# Designing a minibinder against a CheW-like domain

The surface in question belongs to a CheW-like domain-containing protein from Eubacteriales and is built from strands, loops and a short helical stretch. The binder has 83 residues. All complexes here are computed models, so every binding outcome is a prediction and none is a measurement.

Target: MKEVVTFFLSGKEYGADVSEIQGIENYVEYAKEPGLSDGFLGIVSIRDEWVPLLNLKKKLVLPPVPVTGETKYLVFQLPQGKAAVLVDGVSNIIQADGDEIQDFPALVHTKKTAYADFVVNHKGRLILSINPGSLLTKEEWQEVDKVLKSKSEESNEE

Starting binder: EEEYELEILESVKLNPYPNEDNYALQFEIVGRNEDGEEIEFIVDVIKIDGNFKVLIQIEDDDFLPSEKLVDEILELVKEYIEQ

Structure prediction before any mutation:
């Protein structure tokens, strides 16, 4: 039995394990950082903390959607640190039974697609649950960590 | 936005699931524009109990496909599956 939060990206439904979610925050303007790879949209200040903002739609090959009042940040607590994903809206939390979950690496992927965690077949809906910690390479995580440390030091200089 | 002509170069079908009507199908697709530039896509299709999920991967990290191109890729894959 897994708890899966579902959300929308460009009109399609995706999910994430609730146990990895620290919170859901309303949209605020994020900072674009020119030195970051395209795996990031930038960094965003959430509860007075700079958090990397992952470019999930690029990884999923999804078109952009305008920001609305339903636009949210999903904030994850990952082994690499906190990370945020911009979603077009949050739907609900489902309880997926073991027979609804196809938890396997049936599709062998490169490191670029390791984000595909499991698939939930829930009441006629196939929902891809993603692992945000696998969206970026180790090098990309190290790159954003340097930017976050630099941003923190700027705050401390005054 | 540039137009791309799409071609399926390869397809590989797997059935890692218990029900033989289920499958995972992977396509290698190339798109070519008028200038002869090529972009490669990998498309994974999961079918479970009559329901589908599709993942698209682009080998060129700097390429951003239009909505039209994505729809054309999905339609090409759908046509292949329905044949």
């Amino acid at each position: 039995m897994k708890e899966v939060v579902t959300f929308f990206l460009s009109g399609k439904e995706y999910g994430a394990d609730v146990s990895e979610i620290q919170g859901i925050e309303n949209y605020v303007e994020y900072a674009k950082e020119p030195g970051l790879s395209d795996g990031f949209l930038g960094i965003v200040s959430i509860r007075d903390e700079w958090v990397p903002l992952l470019n999930l739609k690029k990884k999923l090959v999804l078109p952009p959607v305008p920001v609305t009042g339903e636009t949210k940040y999903l904030v994850f607590q990952l082994p690499q640190g906190k990370a945020a994903v911009l979603v077009d809206g949050v739907s609900n939390i489902i309880q997926a039974d073991g027979d609804e979950i196809q938890d396997f690496p049936a599709l062998v992927h490169t490191k670029k697609t390791a984000y595909a965690d499991f698939v939930v077949n829930h009441k006629g809906r196939l929902i891809l649950s993603i692992n945000p910690g696998s969206l970026l390479t180790k090098e990309e995580w190290q790159e954003v960590d340097k930017v976050l440390k630099s941003k923190s030091e700027e705050s401390n200089e005054e | 936005e540039e137009e791309y002509e799409l071609e399926i170069l390869e397809s590989v079908k797997l059935n890692p699931y218990p029900n033989e009507d289920n499958y995972a199908l992977q396509f290698e697709i190339v798109g070519r524009n008028e200038d002869g530039e090529e972009i490669e896509f990998i498309v994974d299709v999961i079918k479970i109990d009559g329901n589908f999920k599709v993942l698209i991967q682009i080998e060129d990290d700097d390429f951003l496909p239009s909505e039209k191109l994505v729809d054309e890729i999905l339609e090409l894959v759908k046509e292949y599956i329905e044949q």

Each step mutates the reference, meaning the best design so far. The first reference is the starting binder, which the modeling cannot place reliably on the target.

## Step 1: position 51

What does N to F at position 51 do? This asparagine, in the binder's fourth strand, has no established contacts.

Result: Predicted affinity falls, and the mutation is dropped. The placement stays uncertain, so contacts cannot explain why.

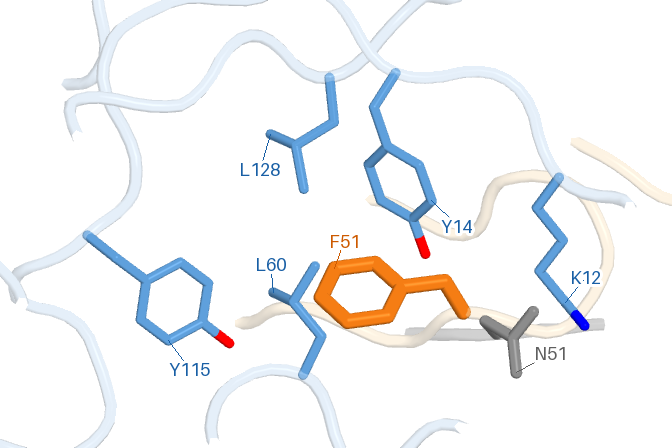
N to F at 51, with the old binder overlaid on the new pose, near target K12, Y14 and Y115 (old side chain gray, new orange, target blue). These views use one predicted model apiece and draw its polar contacts as dashes; the discussion ignores those that don't recur across predictions.

## Step 2: positions 17 and 61

Two binder loop residues without known partners change: Y to H at position 17 and D to F at position 61. Does it matter?

Result: Predicted binding is about the same and the pose remains unresolved. The reference stays.

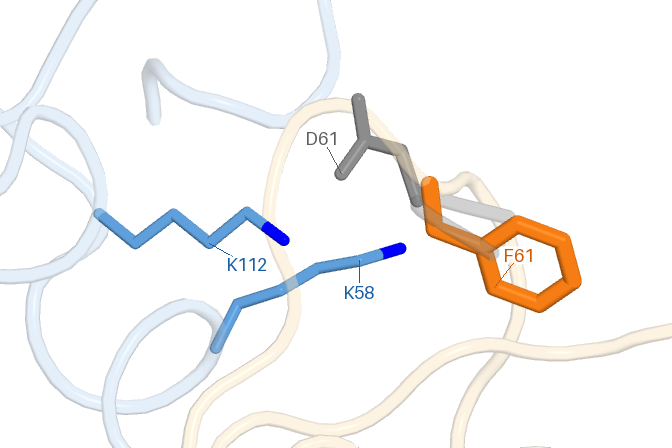
D to F at 61, beside target K58 and K112.

## Step 3: positions 55 and 61

What about L to G at position 55, in the fourth strand, with D to N at loop position 61? Neither has defined contacts.

Result: The variant is expected to be a weaker binder and is discarded. It still has no reliable placement. Glycine may destabilize the strand, though its effect is not isolated.

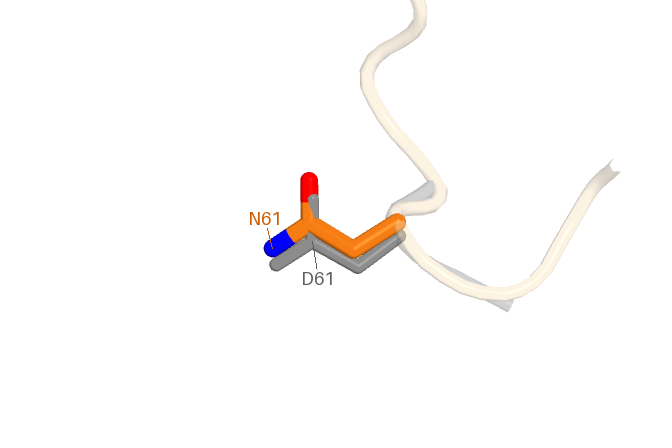
D to N at 61, with the old binder overlaid on the new pose and no target residue near enough to draw.

## Step 4: positions 53 and 67

How does the binder respond to K to L at position 53, in the fourth strand, and E to G at position 67, in the first helix? Neither old residue has an identifiable partner.

Result: Predicted affinity rises, and this becomes the reference. A credible pose appears, with L53 against target V119, L126 and L128, and G67 grazing target P63. Leucine plausibly suits that nonpolar patch better than charged lysine, but either mutation could contribute.

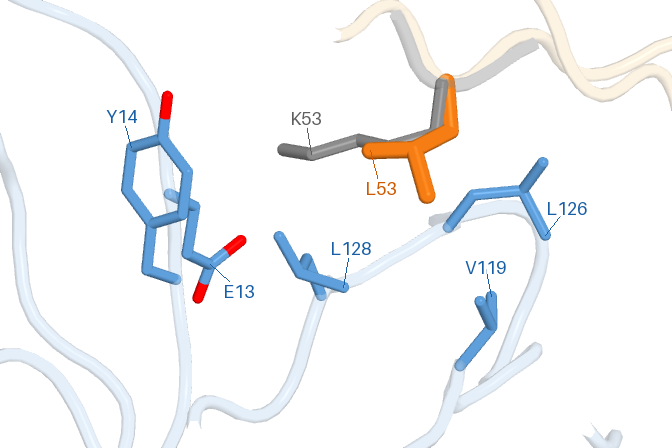
K to L at 53, facing target V119, L126 and L128.

## Step 5: positions 51, 57 and 59

In the fourth strand, binder N51 touches target G124 and L126, and binder Q57 touches target K112 and T113. Binder loop residue E59 brushes K112. What follows N to V at position 51, Q to Y at 57 and E to R at 59?

Result: The variant scores far below the reference and is rejected. The pose is lost. Repulsion between arginine and K112 is one possible cause among the three changes.

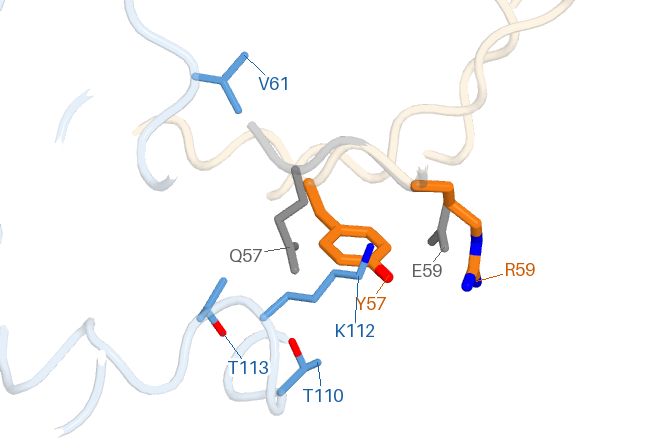
Q to Y at 57 and E to R at 59, overlaid on the earlier pose near target K112 and T113.

## Step 6: positions 48 and 55

Binder I48, in the third strand, meets target Q102, N121 and L126, while binder L55 lies against target F104 and L128. What happens with I to F at position 48 and L to F at position 55?

Result: Predicted affinity falls sharply, so the reference holds. The binder no longer docks convincingly, perhaps because one or both rings crowd the interface.

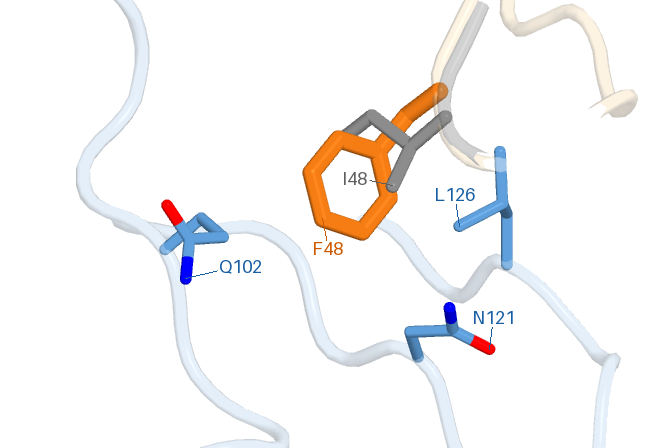
I to F at 48, near target Q102, N121 and L126.

## Step 7: positions 44 and 57

Binder D44, in the third strand, rests on target V108, and binder Q57 on target K112 and T113. What comes of D to N at position 44 and Q to I at position 57?

Result: The variant scores level with the reference and is not kept. Both side chains retain their partners, though the backbone of binder I58 loses its hydrogen bond to K112. The charge at 44 seems dispensable.

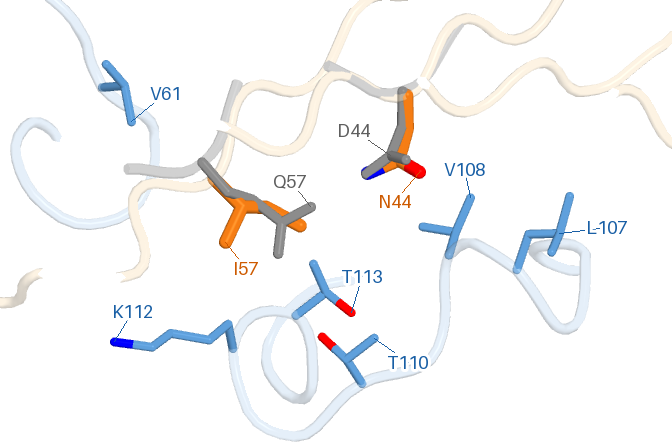
Q to I at 57 and D to N at 44, with target V108, K112 and T113.

## Step 8: positions 51 and 67

Binder N51 touches target G124 and L126, and binder G67 just reaches target P63. What is the effect of N to F at position 51 with G to E at position 67?

Result: A much weaker binder is expected, and it is set aside. Its placement becomes unreliable. Phenylalanine at 51 also hurt in step 1, making it a suspect, but the restored glutamate may share the blame.

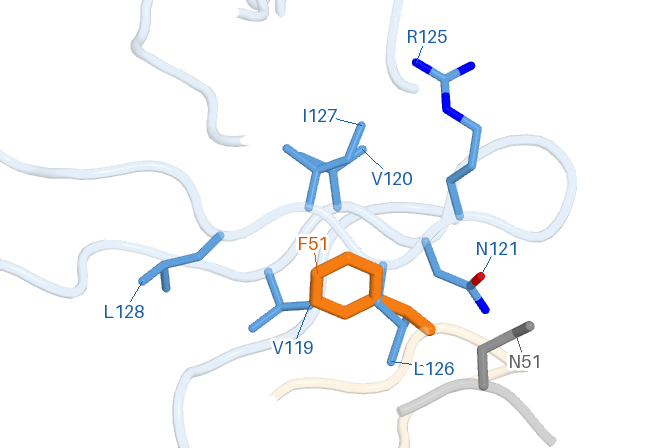
N to F at 51, overlaid on the earlier pose near target N121, R125 and L126.

## Step 9: position 44

Binder D44 contacts target V108. What does D to E at position 44 change?

Result: Predicted affinity holds steady, and the reference is retained. The longer acid still meets V108, and binder N51 gains a hydrogen bond to the backbone of target G124. This site appears tolerant of similar polar residues.

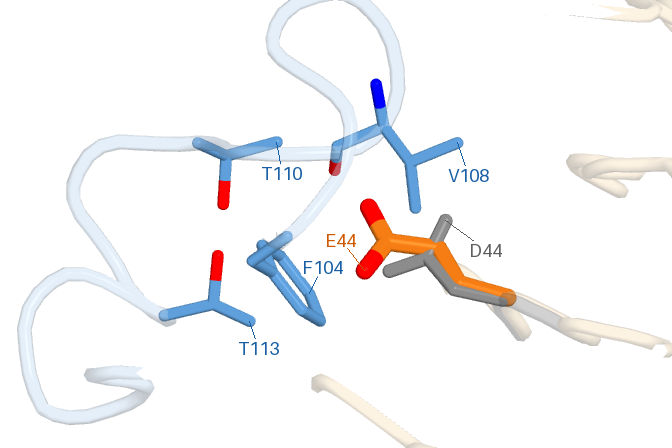
D to E at 44, near target F104, V108 and T110.

## Step 10: positions 55 and 65

Binder L55 sits on target F104 and L128, and binder loop residue P65 on target V61. How do L to F at position 55 and P to D at position 65 fare?

Result: Predicted binding hardly moves, and neither is adopted. F55 keeps both partners and adds target A116, while D65 makes no lasting contact. Elsewhere, binder Q57 gains a hydrogen bond to target Y115, but those to target N121 and K112 disappear. Since a ring can fit at 55, position 48 is the likelier problem in step 6.

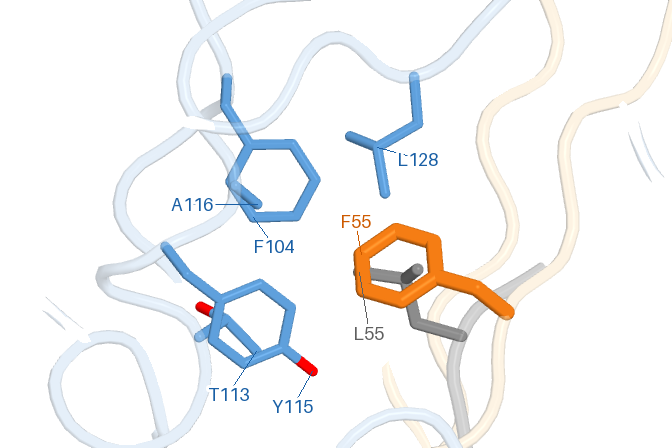
L to F at 55, among target F104, A116 and L128.

## Step 11: position 58

Binder loop residue I58 leans on target V61, and its backbone hydrogen-bonds to target K112. What does I to T at position 58 bring?

Result: This is expected to be a stronger binder and becomes the reference. T58 preserves both interactions, and binder V70 now reaches target P63. A smaller, more polar side chain may let the neighboring helix settle closer.

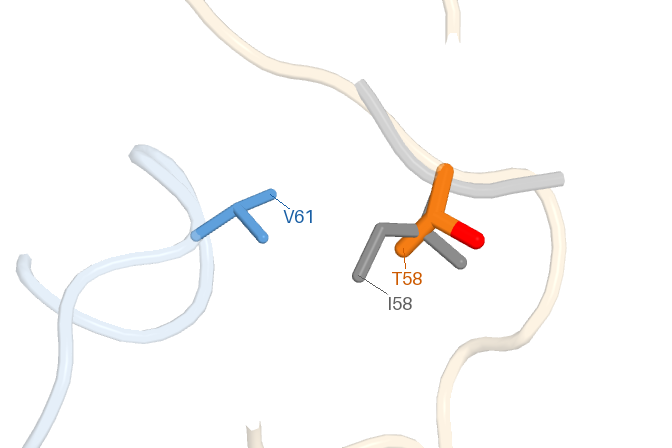
I to T at 58, beside target V61.

## Step 12: positions 17 and 57

Binder Y17 lies against target P105, and binder Q57 against target T113. Where do Y to E at position 17 and Q to S at position 57 lead?

Result: Predicted affinity rises, and both are carried forward. E17 has no stable partner, S57 meets target K112, and binder L46's predecessor, I46, reaches target V108. Binder P16 leaves P105, and binder L53 leaves target V119 and L126. These mixed shifts do not readily explain the gain.

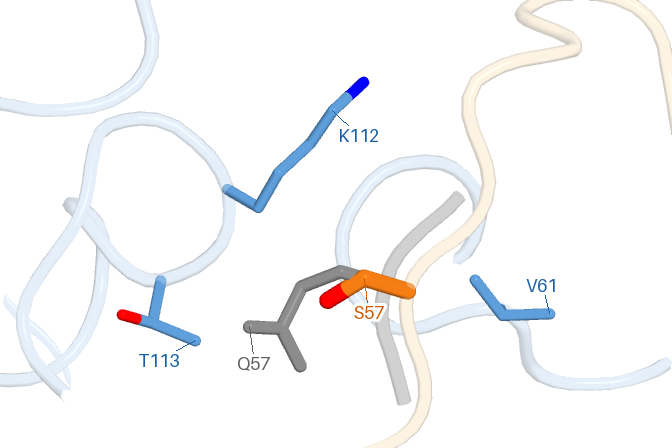
Q to S at 57, near target V61, K112 and T113.

## Step 13: positions 6 and 15

Binder L6, in the first strand, makes no persistent target contact, and binder loop residue N15 skims target L107. What of L to V at position 6 and N to K at position 15?

Result: The variant scores below the reference and is dropped. V6 and K15 behave like the old residues at the interface, leaving the decline unexplained.

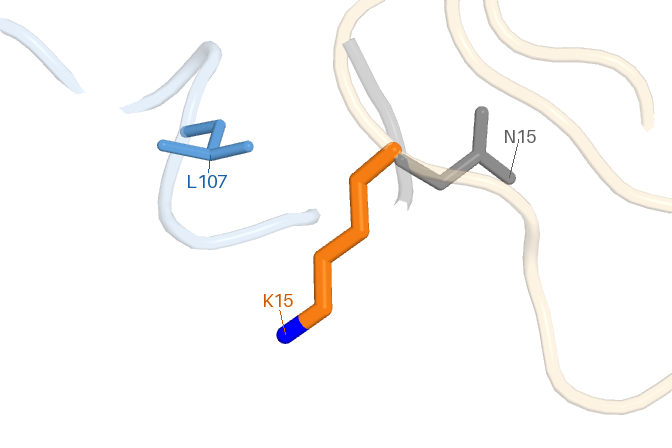
N to K at 15, next to target L107.

## Step 14: positions 16, 46 and 48

Binder loop residue P16 touches target L107. In the third strand, binder I46 covers target F104, P105 and V108, and binder I48 covers target V119 and L126. What results from P to F at position 16 and I to V at both 46 and 48?

Result: Predicted affinity drops steeply, and the reference stands. F16 only grazes P105, V46 keeps just P105, and V48 trades V119 for target Q102. Binder E59 loses its salt bridge to target K112. The shorter valines may underfill the interface, though F16 could also contribute.

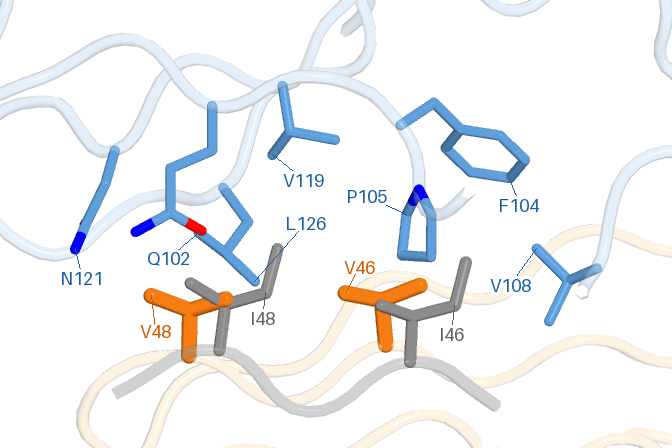
I to V at 46 and 48, near target F104, P105, V119 and L126.

## Step 15: positions 58 and 65

The backbone of binder T58 bonds to target K112, and binder P65 rests on target V61 and L62. How do T to R at position 58 and P to E at position 65 perform?

Result: The variant is expected to bind far more weakly and is discarded. No dependable pose survives. Arginine may repel K112. Another acid at 65 was tolerated in step 10, so losing proline may not be the whole explanation.

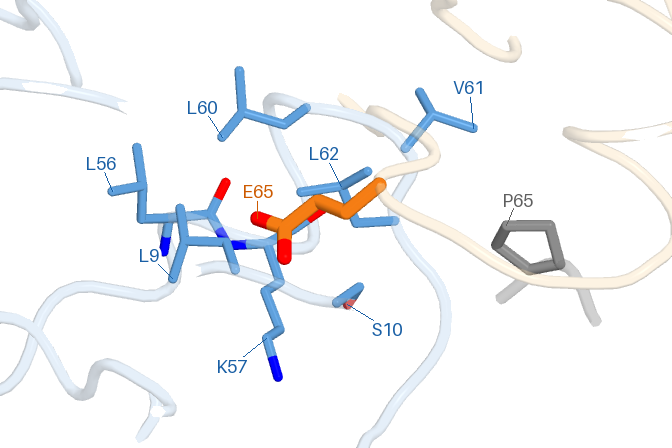
P to E at 65, overlaid on the earlier pose near target L60, V61 and L62.

## Step 16: positions 24, 46 and 74

Binder A24, in the second strand, brushes target V108, while binder I46 covers target F104, P105 and V108. Binder L74, in the first helix, just reaches target K12. What follows A to T at position 24, I to L at 46 and L to E at 74?

Result: The variant scores above the reference and replaces it. T24 sits against V108, L46 holds F104 and P105, E74 forms a salt bridge with K12, and binder L53 regains target V119. Charge pairing and better packing may both help, but their shares are unknown.

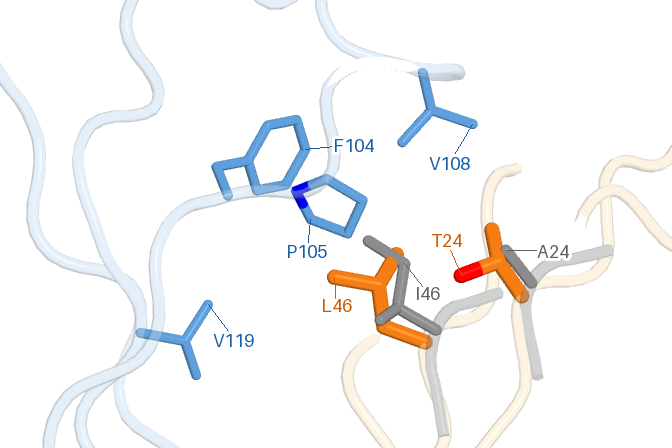
I to L at 46 and A to T at 24, with target F104, P105 and V108.

## Step 17: positions 14 and 65

Binder loop residue L14 lightly touches target L107 and V108, and binder P65 nestles against target V61, L62 and P63. What happens with L to F at position 14 and P to Y at position 65?

Result: Predicted affinity falls a long way, and both are rejected. The pose becomes uncertain, possibly because these loops cannot accommodate one or both rings.

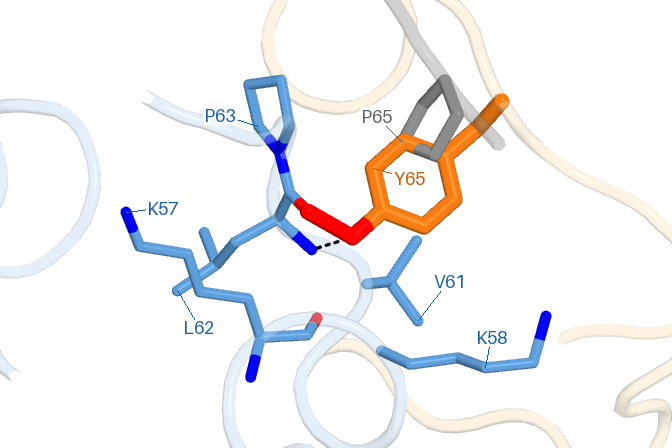
P to Y at 65, near target V61, L62 and P63.

## Step 18: positions 18 and 64

In the binder's loops, P18 has no regular partner and L64 touches target P64. What do P to Q at position 18 and L to V at position 64 do?

Result: A stronger binder is expected, and both are kept. Q18 stays free of lasting contacts and V64 still meets P64, so the contacts do not account for the improvement.

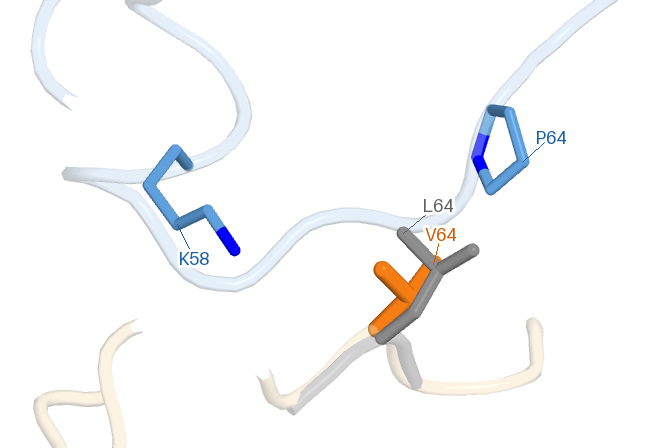
L to V at 64, near target K58 and P64.

## What the predictions favor

The best design comes from step 18 and combines the mutations of steps 4, 11, 12, 16 and 18. It scores far above the starting binder, with a confidently modeled interface.

Final binder: EEEYELEILESVKLNPEQNEDNYTLQFEIVGRNEDGEEIEFIVDVLKIDGNFLVLISTEDDDFVPSGKLVDEIEELVKEYIEQ

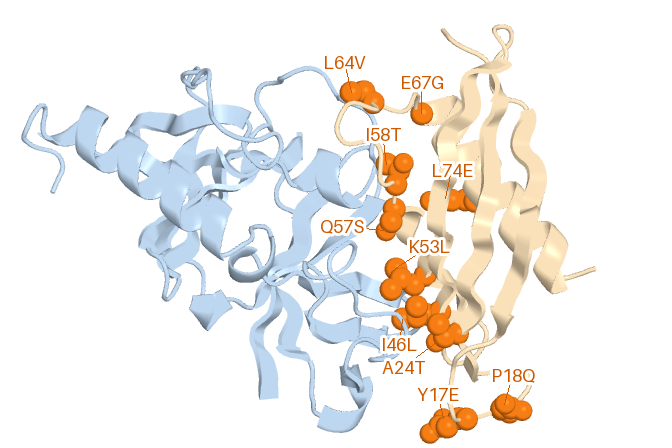
The final complex, with the target pale blue, the binder pale orange and side chains that differ from the start as orange spheres.

The predictions favor a nonpolar center of medium-sized aliphatic side chains. Binder I48 and L53 cover target V119 and L126, binder L53 and L55 meet target L128, and binder L46 and L55 meet target F104. Alongside, binder L14 touches target L107 and binder T24 touches target V108, while compact binder V64 and P65 fit the target loop from V61 to P64.

Around this center, the models favor acids facing lysines: binder E59 and D61 pair with target K112, and binder E74 with target K12. Binder D49 hydrogen-bonds to target N121. At binder position 58, whose backbone bonds to K112, threonine is preferred over isoleucine.

Phenylalanine at binder position 51 is best avoided. The predictions also caution against rings at 14, 16, 48 and 65, valines at 46 and 48, and arginine at 58 or 59, although these appear only alongside other mutations.